# Mutating a nanobody against a bacterial Nudix hydrolase domain

The target was a bacterial Nudix hydrolase domain-containing protein: MLKYDKLIRPIAISIIRKNDSILVYERIDDISKEKFYRLVGGCIEFGELSRDALKREFQEELSLEIKNCKLLSTFESIFTFNTVKMHETVFLYASDFKDPNIYNKKNIEGLEGSRKFNAVWISVSDFLNEKYKIYPKEIVQYL

The starting nanobody, numbered sequentially rather than by an antibody scheme: EVQLVESGGGLVQAGGSLRLSCVASGITISGILLAWYRQPPGNERDWVATINAYGIYYADSVKGRFTVSRDNAKNTLYLQMNSLEPEDTATYYCWDYKNKIWGQGTLVTVSS

All structures and binding effects described here were computed, not measured in a laboratory.

1. We begin with L33F/K100L, whose predicted binding was weaker than that of the starting design, our initial running best. In CDR1, L33 had rested against target V140 and Q141, while K100 in CDR3 sat near the like charge of target K137. The mutant had no reliable bound pose. Removing a repulsion should help, so we might suspect the bulky phenylalanine, but the pair cannot tell us which mutation was responsible.

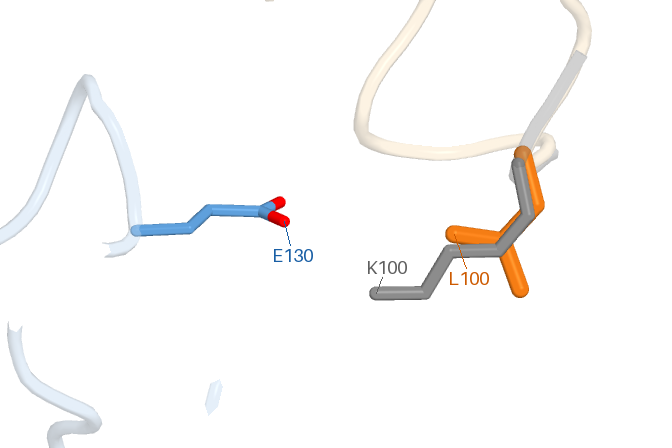
K100L near target E130, overlaid on the earlier pose, with the old side chain gray, the new one orange and target residues blue. Each close-up shows one of several predicted models, with close polar atoms joined by dashes; the text counts only contacts that most of the models share.

2. L33S/Y57F was compared with the running best, and its computed binding was worse. Y57, in CDR2, had lain against target V124 and L128 and hydrogen-bonded to the backbone of target L143. Phenylalanine lacks its hydroxyl, and serine put a polar group where L33 had been greasy. Either could explain why the complex became uncertain.

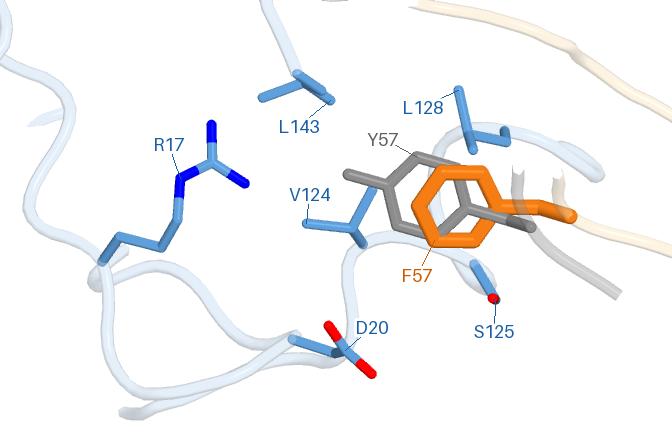
Y57F beside target V124, L128 and L143.

3. With W95F/Y97F, both in CDR3, predicted affinity fell. W95 had only grazed target E130, whereas Y97 had made a hydrogen bond to the backbone of target L128. No dependable pose emerged. The lost hydroxyl is a plausible cause, though shrinking the tryptophan may also have mattered.

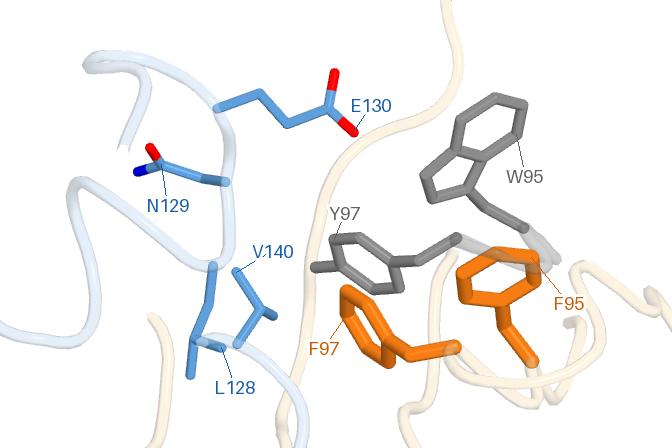
W95F/Y97F with target L128, N129, E130 and V140.

4. The Y57G form was expected to grip the target less tightly. Glycine removed both the ring that covered target V124 and L128 and the hydroxyl that reached target L143, and the binder found no clear seat. Added flexibility in CDR2 may have compounded the loss.

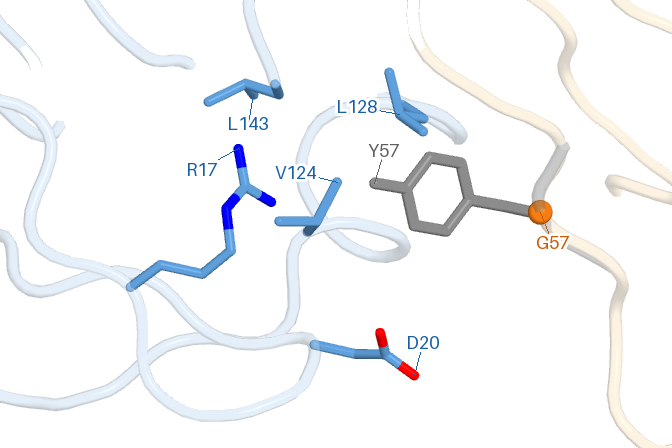
Y57G overlaid on the earlier pose, near target V124, L128 and L143.

5. In the computational screen, L33Q was predicted to weaken binding. Leucine's contacts with target V140 and Q141 gave way to an unsettled complex. Glutamine is about as large but polar, and its amide was perhaps costly to bury beside a valine.

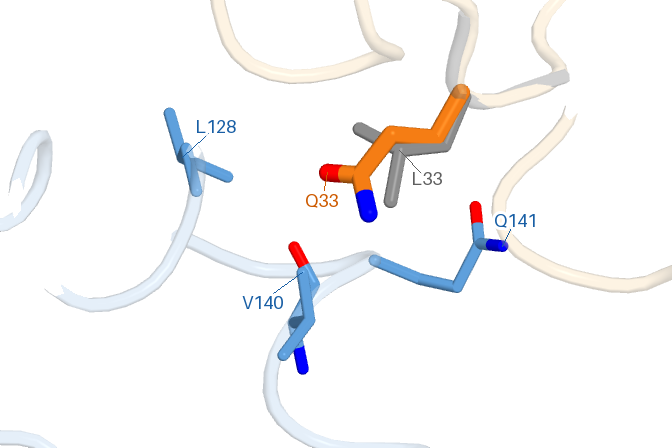
L33Q overlaid on the earlier pose, facing target L128, V140 and Q141.

6. A quick look at L33Y: it seemed to hurt predicted binding. Again, no trustworthy pose replaced the one with leucine against target V140 and Q141. With phenylalanine and now tyrosine appearing in weaker mutants, we could infer that this spot had little room for a ring.

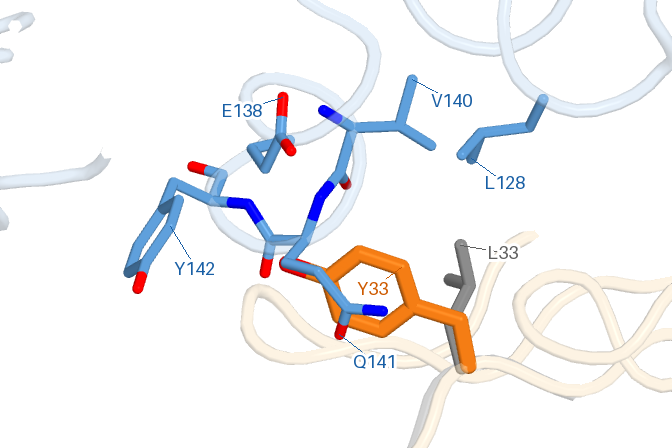
L33Y overlaid on the earlier pose, with target V140, Q141 and their neighbors.

7. Modelled binding strength for Y57R was lower than for the running best, and its placement was uncertain. Arginine can donate hydrogen bonds, as tyrosine did to target L143. But a flexible, charged side chain was probably a poor cover for the hydrophobic target residues V124 and L128.

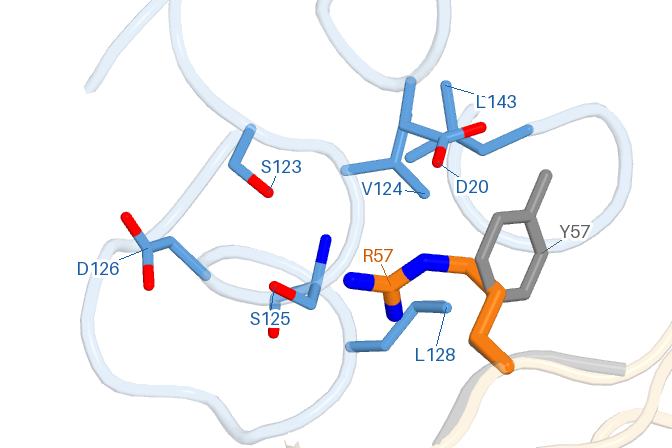
Y57R overlaid on the earlier pose, among target residues including D20, V124, L128 and L143.

8. Y97N was weighed against the running best, and its predicted binding came out worse, with no convincing pose. Asparagine is polar too, but much shorter than tyrosine. It probably could not reach the backbone of target L128 from the same place.

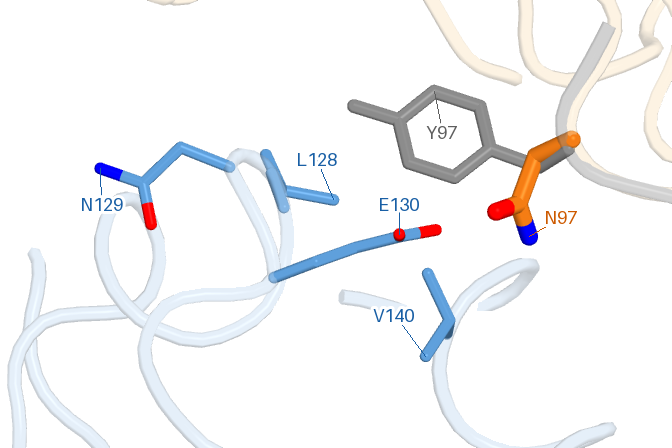
Y97N overlaid on the earlier pose, near target L128, N129, E130 and V140.

9. With L33A, predicted affinity climbed sharply, and this mutant became the running best. Alanine kept the contact with target Q141 but lost that with V140. Elsewhere, Y97's hydrogen bond to target L128 disappeared, as did the close approach of binder K100 to target K137. Those contacts hardly explain so large a gain, but a small, nonpolar side chain may have let CDR1 settle more comfortably against the target helix. Serine was also small, but it was polar and had been tried only alongside Y57F.

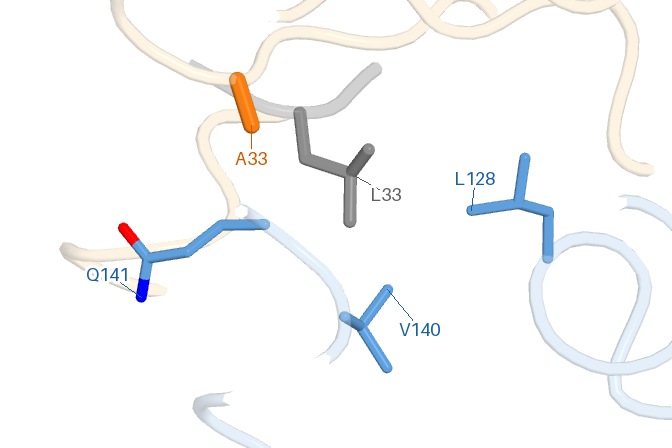
L33A facing target L128, V140 and Q141.

10. The I56K form was modelled to grip the target more tightly, and we carried it forward. Neither isoleucine nor lysine at this CDR2 position touched the target consistently, so the effect seemed indirect. Hydrogen bonds appeared between the backbone of binder A33 and target Q141, and between binder N52 and the backbone of target V140. Y97 also regained its bond to target L128. Lysine may have suited an exposed position better, or shifted the loop.

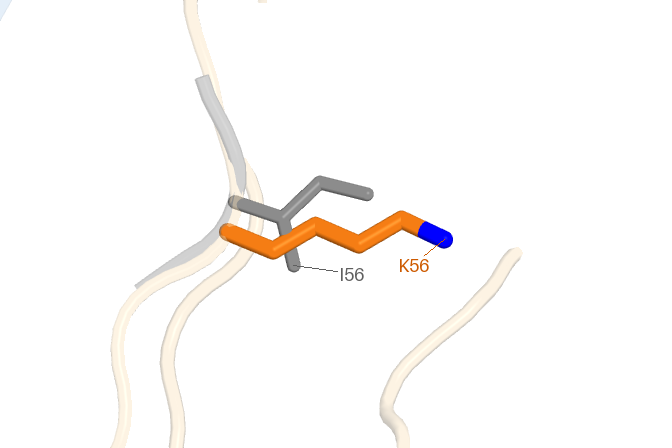
I56K, with no target residue close enough to be drawn.

11. K100E was predicted to strengthen binding, and it joined the running best. The binder's lysine had by now only brushed target K137, whereas glutamate formed a salt bridge with it. Putting an acid opposite the target's positive charge is the likely reason for the gain.

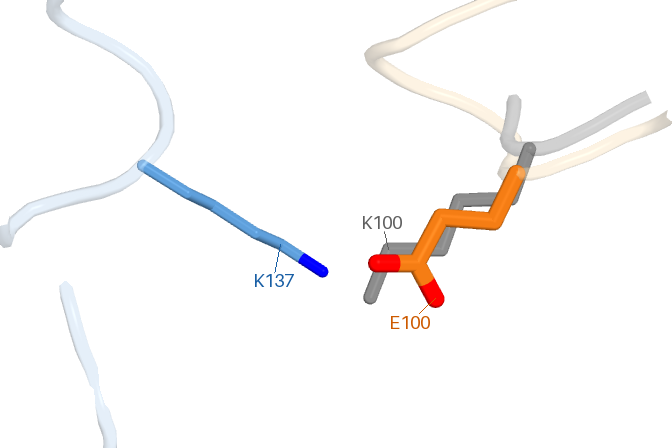
K100E opposite target K137.

12. Now Y97D: it appeared to hurt predicted binding badly. In the running best, Y97 lay against target L128 and V140 as well as bonding to the L128 backbone. Aspartate offered no ring, and a charge where a hydrogen-bond donor had been. The mutant could not be placed reliably.

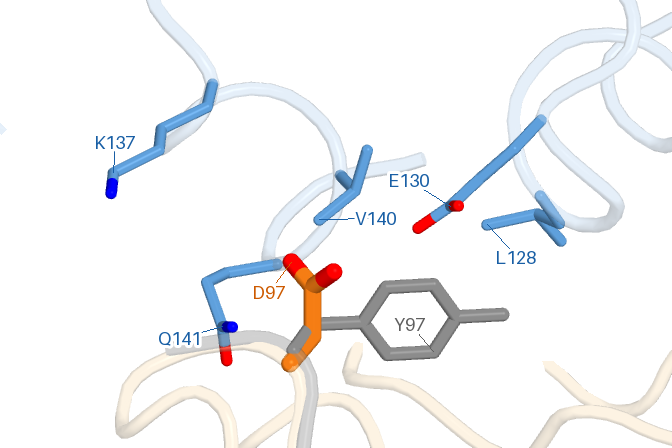
Y97D overlaid on the earlier pose, near target L128, E130, K137 and V140.

13. Computed binding strength for Y57F, this time alone, was far lower than for the running best. Tyrosine had touched target V124, L128 and L143 and bonded to the L143 backbone. Phenylalanine kept the ring, yet no secure pose remained. Since only the hydroxyl had gone, its hydrogen bond was probably a key anchor.

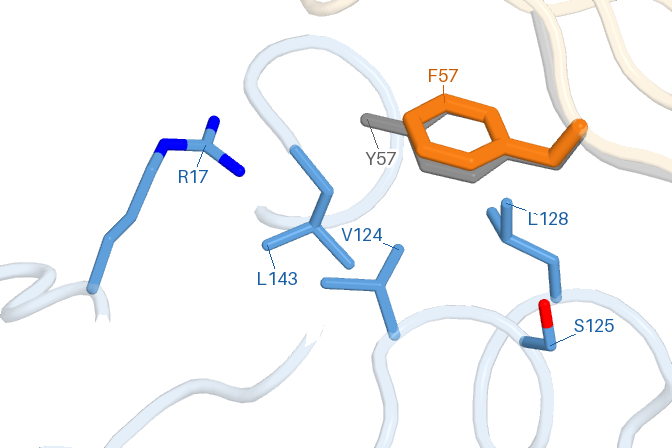
Y57F overlaid on the earlier pose, beside target V124, L128 and L143.

14. Y54K was set against the running best, and its predicted binding was much worse. This CDR2 tyrosine had leaned on target Q141 and Y142, and with lysine the binding mode became doubtful. A slender, charged chain presumably could not replace a broad aromatic face against the target's own tyrosine.

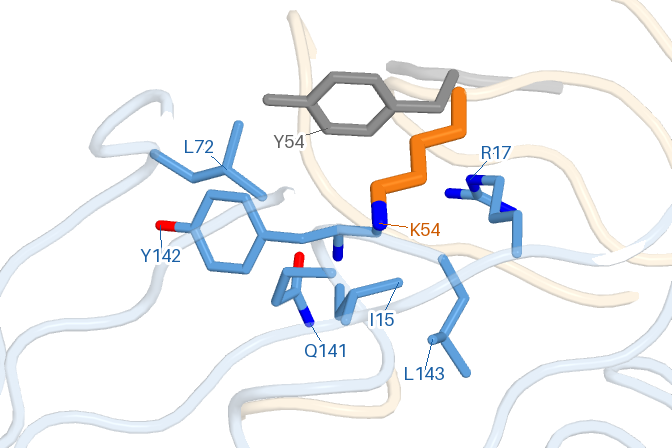
Y54K overlaid on the earlier pose, near target R17, Q141, Y142 and L143.

15. When Y97H was made, expected affinity dropped steeply, and the pose was again unreliable. Histidine is aromatic and can donate a hydrogen bond, but it is shorter and more polar than tyrosine. Taken with the other mutants here, that suggested the site needed both tyrosine's reach to the target L128 backbone and its ring against target L128 and V140.

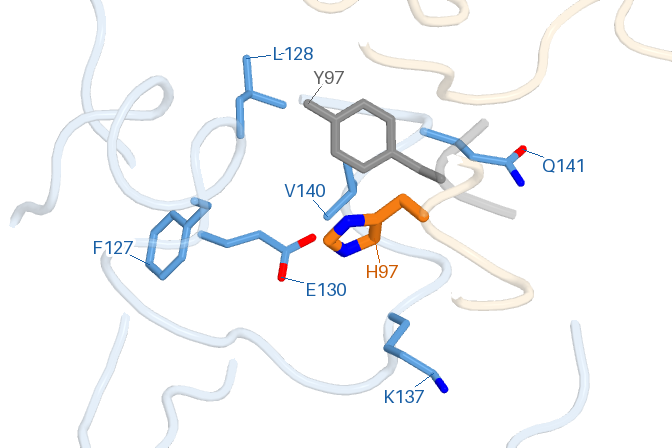
Y97H with target L128, V140 and surrounding residues.

16. The T50F/Y57Q form was predicted to hold the target far less tightly. In CDR2, T50 had touched target L128, and phenylalanine added V140. But Q57 kept only L128, giving up target V124 and both the packing and the hydrogen bond at L143. Binder N52 lost its bond to target V140 too. Losing Y57 could account for the result, so T50F cannot be judged separately.

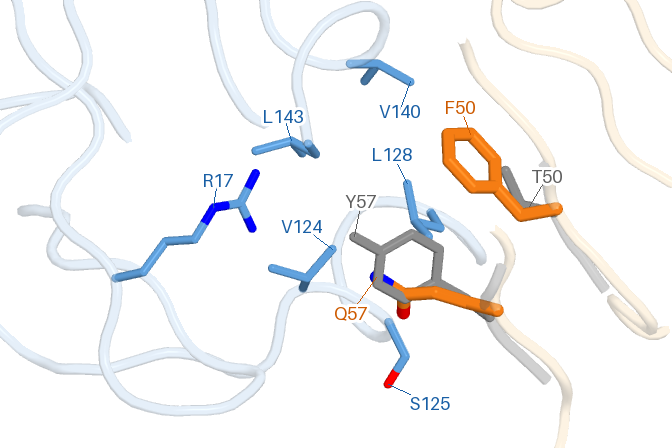
T50F/Y57Q near target V124, L128, V140 and L143.

17. In the computational screen, I32L/N52T was predicted to improve binding, and it became the running best. Position 32, in CDR1, only skimmed target Q141 before and after. N52 had touched target Q141 and bonded to the V140 backbone, while threonine instead nestled against target L143. Trading a polar contact for a hydrophobic one may have helped, but neither mutation was tested alone.

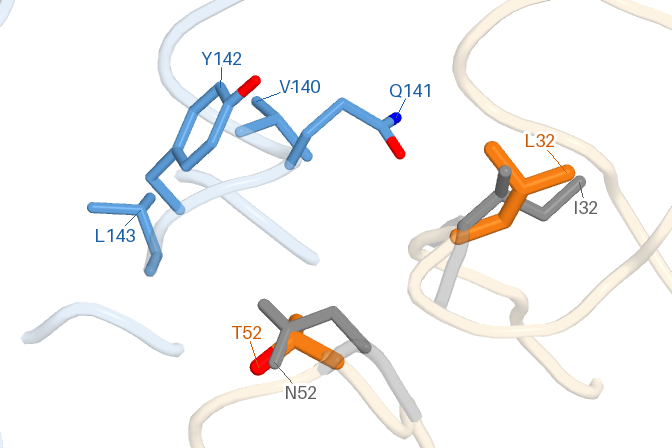
I32L/N52T beside target V140, Q141, Y142 and L143.

The best design overall carried I32L/L33A/N52T/I56K/K100E. It had a confidently modelled interface and was predicted to bind far better than the start.

Its sequence: EVQLVESGGGLVQAGGSLRLSCVASGITISGLALAWYRQPPGNERDWVATITAYGKYYADSVKGRFTVSRDNAKNTLYLQMNSLEPEDTATYYCWDYKNEIWGQGTLVTVSS

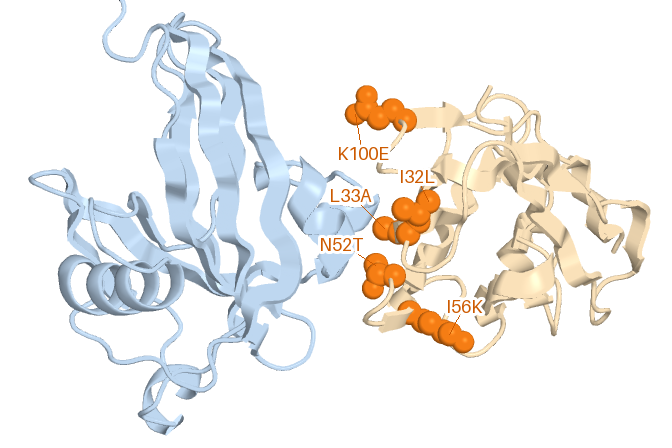
The final complex, with the target pale blue, the binder pale orange and side chains that differ from the start as orange spheres.

So what did this target want? The predictions favored covering the helical surface around its V124, L128 and V140 to Y142, together with its terminal L143, while hydrogen-bonding to its backbone. On the binder, that meant tyrosine at 57, bonding to target L143, tyrosine at 97, bonding to target L128, and the ring of Y54 against target Y142. Binder T50 and framework W47 also met target L128, and framework Y37 bonded to its backbone, though none of these three was mutated alone.

The predictions also favored a small, nonpolar alanine at binder position 33 and an acid at 100, opposite target K137. Lysine at 56 helped without direct contact, and threonine at 52 with leucine at 32 helped as a pair. They argued against bulky or polar side chains at 33, a positive charge at 100, and replacing the tyrosines at 54, 57 or 97, where at 57 even the loss of a hydroxyl was costly.